# Mutating a nanobody against UPF0102 protein HY074_12455

The target is UPF0102 protein HY074_12455 from a Deltaproteobacteria bacterium.

Target sequence: MEKKPDLKPGPSTRERGLAAELLVRRHLVAGGFAFIESNFYWKGGELDLIFLDQAGVLVFVEVRSAADDSAWLRYTVSGAKQRRLINTALRYRMIRDFARRLPYRFDMAWVEGTRVEHWKNVLMT

Starting nanobody, numbered sequentially: QVQLVESGGGLVQPGRSLRLSCAASGYDIGNSYTAWYRQAPGKQRELVASIIGKSYIYYADSVKGRFTISRDNGKNTVYLQMNSLKPEDTAVYYCNVGFNEYWGQGTQVTVSS

Structure prediction before any mutation:
Amino acid sequence: MEKKPDLKPGPSTRERGLAAELLVRRHLVAGGFAFIESNFYWKGGELDLIFLDQAGVLVFVEVRSAADDSAWLRYTVSGAKQRRLINTALRYRMIRDFARRLPYRFDMAWVEGTRVEHWKNVLMT
Amino acid sequence: QVQLVESGGGLVQPGRSLRLSCAASGYDIGNSYTAWYRQAPGKQRELVASIIGKSYIYYADSVKGRFTISRDNGKNTVYLQMNSLKPEDTAVYYCNVGFNEYWGQGTQVTVSS
């Protein structure tokens, strides 16, 4: 039993990830955040998006999408994932001179279609 | 089509001043990372000063108290006022917006007696 494919293959996981990050970047910049950089990597860790909020706090934003993580509306970060994010952020602050003494936090952005939901302070509470 | 045009470099004697300008088009600098970097011959490019968002300003220790970064959002232009110039300030100065996203072509500053 075979049916003719109705649709072209959708974008790749990487293409969806890049599109989601662009949506989050635009959303947060429109909300008054200053964009610094994206996709900082260090020894097995990654920081998706990095901003400064209007109060001068360095904000690391983890980007999630409905296509990848249907359960992410319920915030849960494993101890290993939390440690990796914190260590990568500490390294970032060490090697970016401007960031060395900034207060910082971790946020999450959930993307569904073109809709962005932003959750503040998703680690260490 | 993002373009960054630096100007204001030149040859000056120690102790003198220069003002660098970076006019941006195709990119709104008011809500992003904006910075001046410099690169001396044989050395790595280094951050000189940055202005992020509304008013968060950073200076490298080597220039603090002598250089001032500022921004005119109406002209979409960032400036670097360089006072009390020293020979060790000799470098090509680069404008950067969006942290490594866009770079100007650079403007030469030479401080020599």
């Amino acid at each position: 039993m075979e049916k003719k494919p109705d649709l072209k293959p959708g974008p790749s996981t990487r293409e969806r990830g890049l599109a989601a990050e662009l949506l989050v970047r635009r959303h947060l910049v429109a909300g008054g955040f200053a964009f610094i950089e994206s996709n900082f990597y260090w020894k097995g860790g990654e920081l998706d998006l990095i901003f400064l909020d209007q109060a001068g706090v360095l904000v690391f934003v983890e980007v999630r999408s409905a296509a990848d993580d249907s359960a992410w509306l319920r915030y849960t970060v494993s101890g290993a994932k939390q440690r990796r994010l914190i260590n990568t952020a500490l390294r970032y602050r060490m090697i970016r001179d401007f960031a060395r003494r900034l207060p910082y936090r971790f946020d999450m952005a959930w993307v569904e279609g073109t809709r962005v939901e932003h959750w503040k302070n998703v680690l260490m509470t | 089509q993002v373009q960054l045009v630096e100007s204001g470099g030149g040859l000056v004697q120690p102790g003198r001043s220069l003002r660098l300008s970076c006019a941006a088009s195709g990119y709104d600098i008011g809500n992003s990372y904006t910075a001046w970097y410099r690169q001396a011959p044989g050395k790595q490019r280094e951050l000189v000063a940055s202005i992020i968002g509304k008013s968060y300003i950073y200076y490298a220790d080597s220039v603090k108290g002598r250089f001032t970064i500022s921004r005119d959002n109406g002209k979409n232009t960032v400036y670097l006022q360089m006072n009390s110039l020293k020979p060790e300030d000799t470098a090509v100065y680069y404008c950067n917006v969006g942290f490594n996203e866009y770079w100007g072509q650079g403007t030469q500053v030479t401080v020599s007696s």

Every structure and outcome below is a computer prediction, not a laboratory measurement.

## Round 1: Tyr33Asn and Ser50Gln

These mutations put amide side chains into the binder's CDR1 and CDR2. The starting design had no reliable pose, so neither old residue had assignable contacts. According to the prediction, the variant bound worse than the starting design. Its placement was also uncertain, leaving no structural explanation.

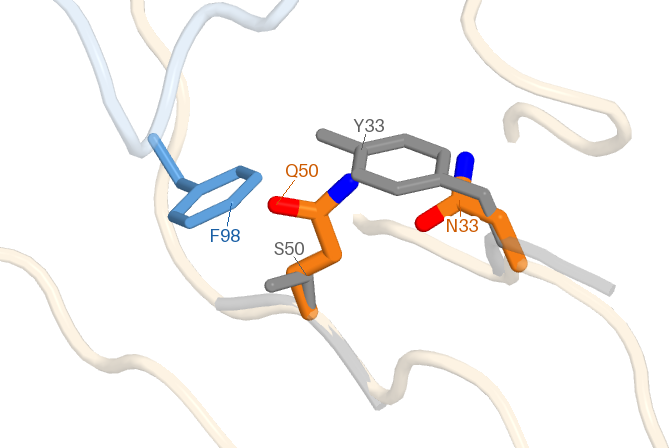
Tyr33Asn and Ser50Gln near target Phe98, with the old binder laid onto the new pose (old side chains gray, new orange, target blue). In every panel, a dashed line is a polar contact in that particular model; the text follows the consensus of the predictions, so the two can differ.

## Round 2: Tyr33Met and Ile52Met

Flexible methionines replaced the starting binder's CDR1 Tyr33 and CDR2 Ile52, whose contacts were unknown. Together they were a setback for predicted binding. Again, no trustworthy pose emerged to show why.

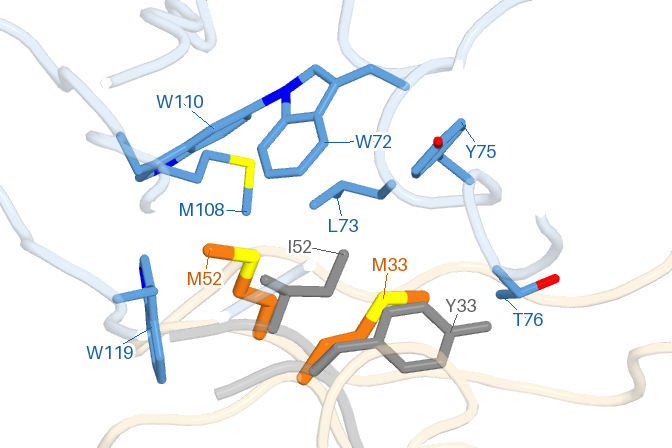
Ile52Met and Tyr33Met, with the old binder laid onto the new pose and target residues including Trp72, Tyr75 and Trp110.

## Round 3: Ile52Val and Tyr58Val

Both mutations shrank CDR2 side chains that had no established partners. The variant's predicted affinity decreased. Its pose remained too uncertain to interpret, and the starting design stayed the running best.

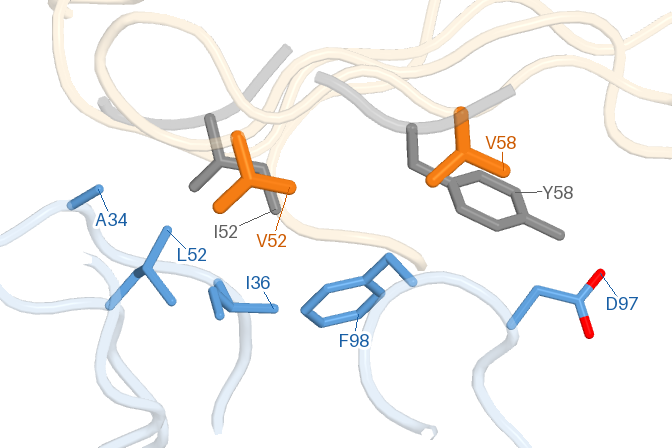
Ile52Val and Tyr58Val with target Ile36, Leu52, Asp97 and Phe98.

## Round 4: Ser32Asp, Tyr58Asp and Gly98Leu

Aspartates entered CDR1 and CDR2, and a leucine entered CDR3, all at positions without known contacts. With these engineered in, the target was predicted to find the binder a far tighter partner. This became the running best.

A credible pose now appeared. Binder Asp32 hydrogen-bonded to the backbone of Phe35, on a target strand, and both it and binder Leu98 packed against that residue. Binder Asp58 only grazed the target's helical Asp97 and Phe98. Gripping the strand from both CDR1 and CDR3 may have settled the pose, but no single mutation could be credited.

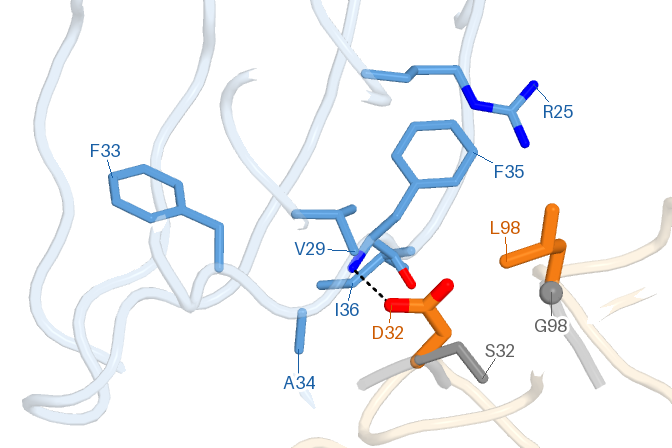
Ser32Asp and Gly98Leu with target Arg25, Val29, Phe35 and Ile36.

## Round 5: Tyr33Arg, Tyr56His and Leu98Met

Binder Tyr33 had shared a backbone-to-backbone hydrogen bond with target Phe35 and packed against Ile36 and Phe98. In CDR2, Tyr56 had rested on target Leu52, Phe98 and Leu102 and hydrogen-bonded to the Phe98 backbone. Binder Leu98 had lain against Phe35. Once the mutations were introduced, the modelled interaction weakened.

Arg33 kept the backbone bond and Ile36 but lost target Phe98, His56 retained only target Leu52, and Met98 still met Phe35. Binder Asp32 gained a salt bridge to target Arg25, while binder Phe99 lost its backbone bond to Ile36. Poorer coverage of the hydrophobic patch around target Phe98 plausibly contributed.

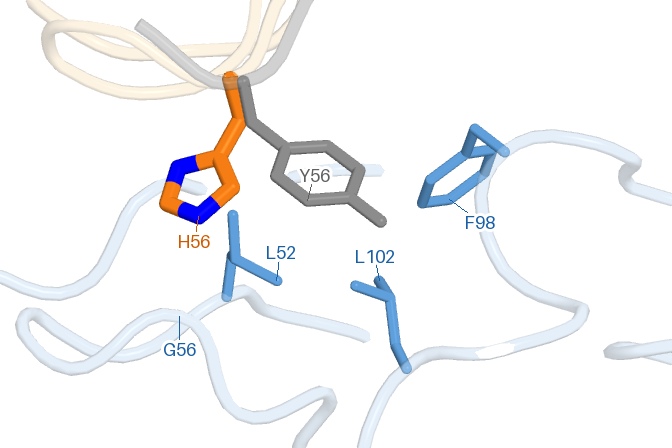
Tyr56His with target Leu52, Gly56, Phe98 and Leu102.

## Round 6: Leu98Asn and Phe99Pro

In CDR3, Leu98 had packed on target Phe35. Binder Phe99 had bonded backbone to backbone with target Ile36 and contacted Ile36, Glu37, Arg96 and Phe98. The outcome was a gain in predicted binding, and both mutations were carried forward.

Asn98 still lay against Phe35. Pro99 kept the packing except with target Phe98 and lost the backbone bond, as suits a residue with no amide hydrogen. Binder Asp32 traded its Phe35 hydrogen bond for a salt bridge to target Arg25. That bridge or a stiffer loop may have helped, but the contacts did not clearly explain the gain.

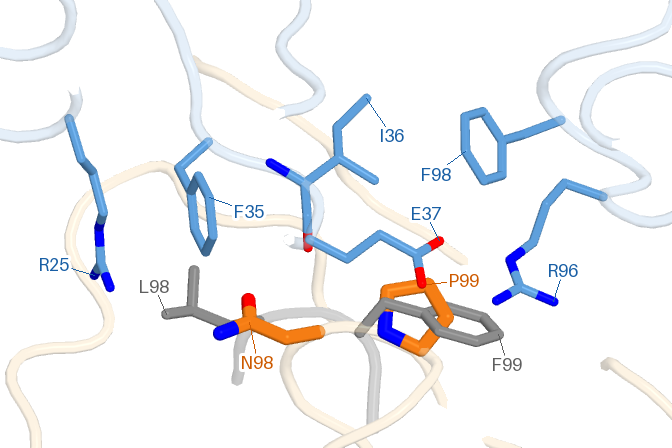
Phe99Pro and Leu98Asn with target Phe35, Ile36, Glu37 and Arg96.

## Round 7: Ser50Pro and Ile52Ser

Binder Ser50 had only brushed target Phe98, whereas binder Ile52 had nestled against target Ile36, Leu52 and Phe98. The variant was predicted to bind far worse than the running best, and it had no dependable pose. Serine probably could not fill that hydrophobic site, and proline may have distorted the strand leading into CDR2.

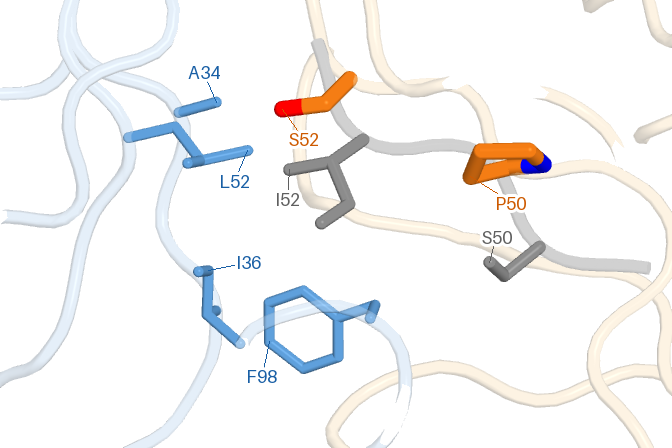
Ile52Ser and Ser50Pro with target Ala34, Ile36, Leu52 and Phe98.

## Round 8: Tyr33Arg, Gly53Pro and Asn100Asp

Binder Tyr33 had engaged target Phe35, Ile36 and Phe98. Binder Gly53 had skimmed target Ala34, and CDR3 Asn100 had skimmed target Glu37 and Arg96. The combination was a large setback for computed binding.

The pose became unreliable. Arg33 had been compatible with a pose in round 5, so a proline constraining CDR2 or an aspartate near the acidic Glu37 may have added to the damage.

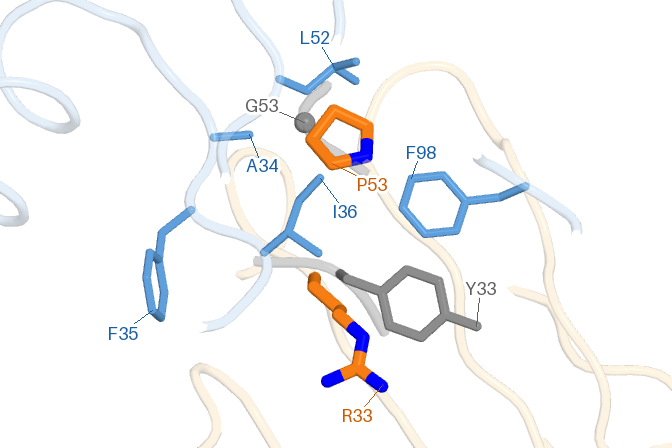
Tyr33Arg and Gly53Pro with target Ala34, Phe35, Ile36 and Phe98.

## Round 9: Tyr27Asp and Gly53Ser

CDR1 Tyr27 had hydrogen-bonded to Arg25 on a target helix, and binder Gly53 had lightly touched target Ala34. Predicted affinity fell.

Asp27 found no lasting partner, Ser53 still grazed Ala34, and binder Asn98 gained a hydrogen bond to the target's Ile36 backbone. Despite its complementary charge, aspartate was probably too short to reach the arginine as tyrosine had.

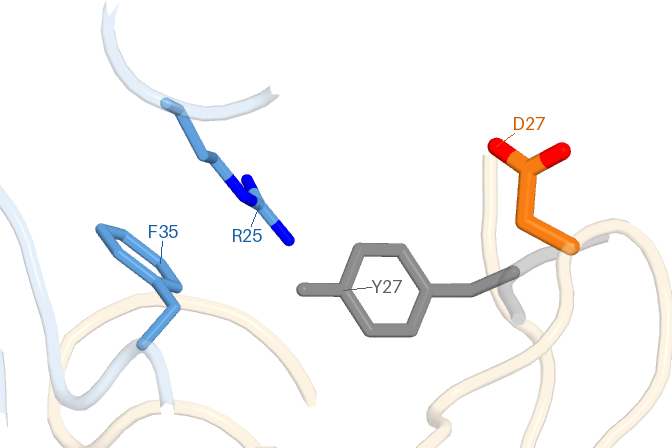
Tyr27Asp with target Arg25 and Phe35.

## Round 10: Asp32Tyr and Asn98Gly

Binder Asp32 and Asn98 had both packed on target Phe35, with Asp32 also pairing with Arg25. The mutations made the binder a much looser partner in the model, and no convincing pose survived. Tyrosine removed the charge and may have crowded the site, while glycine left no side chain to meet Phe35.

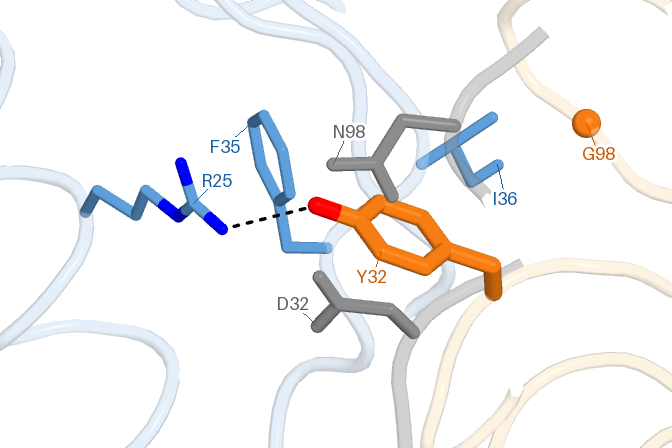
Asp32Tyr and Asn98Gly with target Arg25, Phe35 and Ile36.

## Round 11: Asp32Gln and Asn100Thr

Binder Asp32 had engaged target Arg25 and Phe35, while Asn100 had sat loosely beside target Glu37 and Arg96. With both replaced, the predicted interaction weakened sharply.

Gln32 packed on target Val29 instead, and Thr100 stayed peripheral, also grazing target Ser38. Binder Tyr27 lost its bond to Arg25, and Asn98 came off Phe35. The longer, neutral glutamine may have shifted this whole side of the interface.

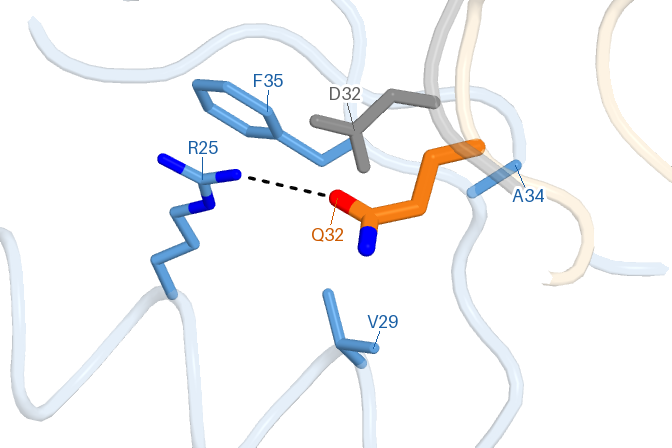
Asp32Gln with target Arg25, Val29, Ala34 and Phe35.

## Round 12: Ile52Leu and Asn100Asp

Binder Ile52 had sat among target Ile36, Leu52 and Phe98, and Asn100 at the rim near Glu37 and Arg96. The result was a large loss of predicted binding, with no credible pose. Leucine is similarly hydrophobic but branches differently, so shape may matter here. However, Asp100 had also been present when the pose vanished in round 8, and either mutation could have been responsible.

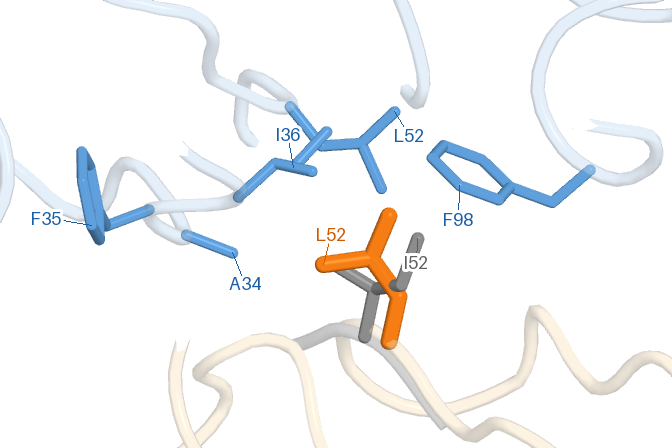
Ile52Leu with target Phe35, Ile36, Leu52 and Phe98.

## Round 13: Asp28Thr, Asp32Ser and Asn100Thr

CDR1 Asp28 had lacked a steady partner, binder Asp32 had held target Arg25 and Phe35, and Asn100 had brushed target Glu37 and Arg96. Modelled affinity dropped steeply.

Thr28 and Thr100 contacted as little as their predecessors. Ser32 kept Phe35 but lost the salt bridge, and binder Tyr27 again released Arg25. The echo of round 11 suggested that Asp32 helped hold CDR1 in place, although both variants also carried Thr100.

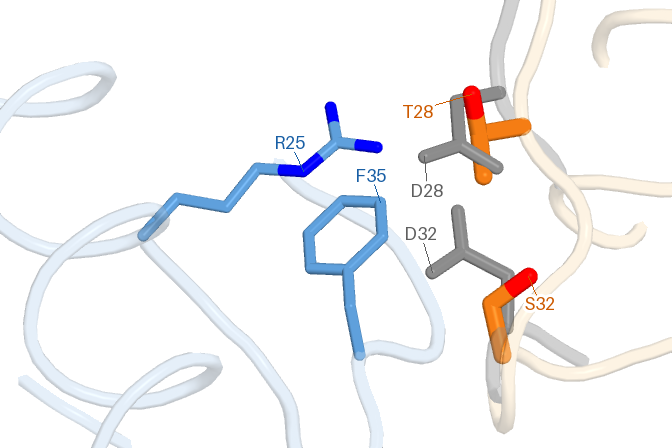
Asp32Ser and Asp28Thr with target Arg25 and Phe35.

## Round 14: Tyr56Trp and Asn100Arg

Binder Tyr56 had packed on target Leu52 and Leu102 and hydrogen-bonded to the target's Phe98 backbone. Binder Asn100 had made only glancing contact with Glu37 and Arg96. The target was predicted to find this variant a far looser partner.

Trp56 kept both leucines but lost the hydrogen bond, and Arg100 brought a positive charge close to target Arg96. Repulsion was a plausible cause, perhaps compounded by the bulkier ring.

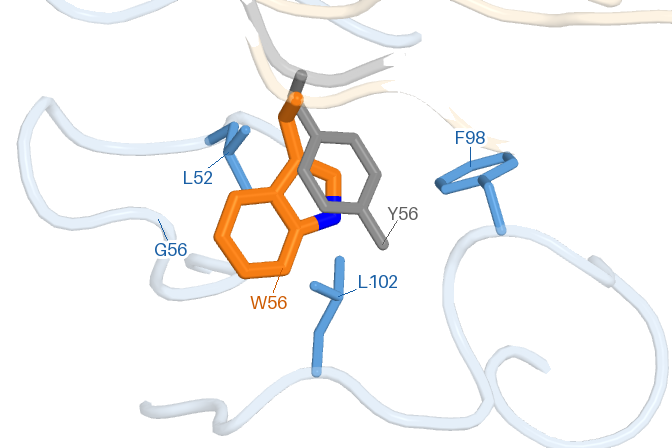
Tyr56Trp with target Leu52, Gly56, Phe98 and Leu102.

## Round 15: Asn98Ala and Pro99Val

Binder Asn98 had rested on target Phe35, and Pro99 on target Ile36, Glu37 and Arg96. Once both were mutated, the computed interaction strengthened, giving a new running best.

Ala98 still reached Phe35. Val99 packed on Ile36 and Glu37 and restored the backbone bond to Ile36. Binder Asp32 regained its hydrogen bond to the Phe35 backbone and gave up Arg25, which now formed a salt bridge with CDR3 Glu101. Valine has an amide hydrogen and favors extended conformations, so it may have paired better with the target strand.

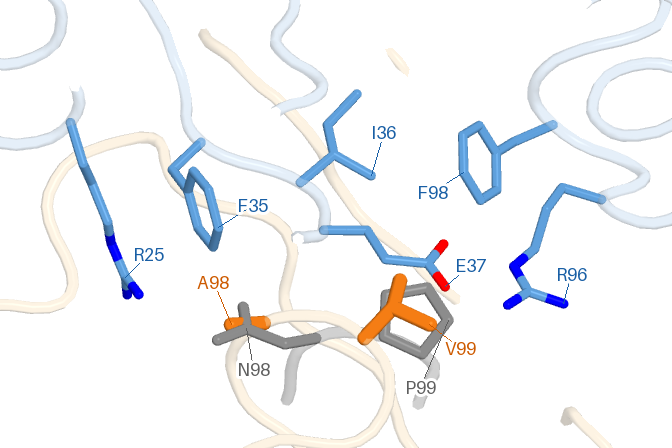
Pro99Val and Asn98Ala with target Arg25, Phe35, Ile36 and Glu37.

## Round 16: Tyr27Asp, Asn31Leu and Glu101Asn

Binder Tyr27 and Glu101 had held target Arg25 by a hydrogen bond and a salt bridge, respectively, while CDR1 Asn31 had just brushed target Ala34. The outcome was a large loss of predicted binding, and the pose became uncertain. Replacing both partners of Arg25 seemed the likeliest cause, though Leu31 could have contributed.

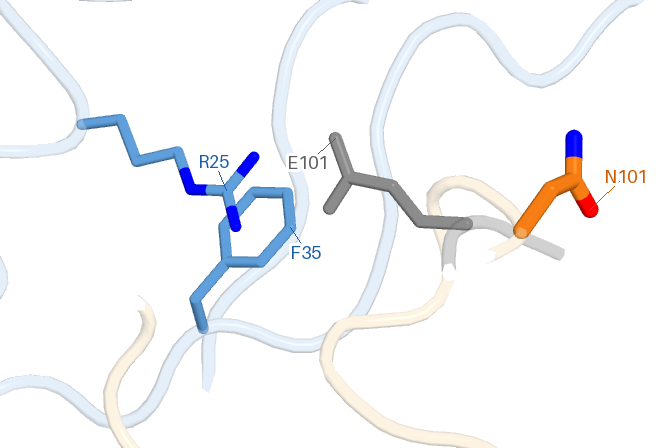
Glu101Asn with target Arg25 and Phe35, the variant laid onto the earlier design's pose.

## What the target wants from a binder

The best design came from round 15 and carried Ser32Asp, Tyr58Asp, Gly98Ala and Phe99Val. It was predicted to bind far better than the start, with a confidently modelled interface.

Final sequence: QVQLVESGGGLVQPGRSLRLSCAASGYDIGNDYTAWYRQAPGKQRELVASIIGKSYIDYADSVKGRFTISRDNGKNTVYLQMNSLKPEDTAVYYCNVAVNEYWGQGTQVTVSS

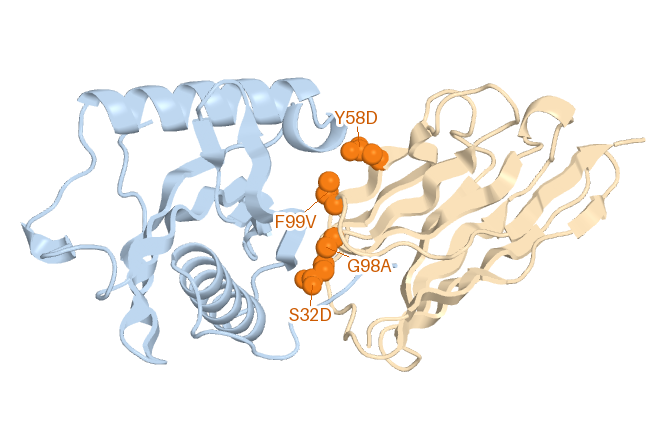
The whole final complex, with the target pale blue, the binder pale orange and side chains that differ from the start as orange spheres.

The predictions favored backbone pairing with target Phe35 and Ile36 through binder positions 33 and 99, with strand-friendly valine at 99. Against Phe35, they favored a short, acidic Asp32 and a side chain at 98, where alanine sufficed.

The hydrophobic patch of target Ile36, Leu52, Phe98 and Leu102 was best covered by the binder's aromatic Tyr33 and Tyr56 and its branched Ile52. Flanking target arginines took polar partners: binder Tyr27 and Glu101 for Arg25, and binder Asp58, in a salt bridge, for Arg101.

The predictions disfavored stripping Arg25 of its partners, replacing Asp32 or the residues covering the patch, putting proline at binder 50 or 53, and swapping binder Asn100 for a charged residue or threonine. Because every round combined mutations, these preferences for individual positions remain inferences.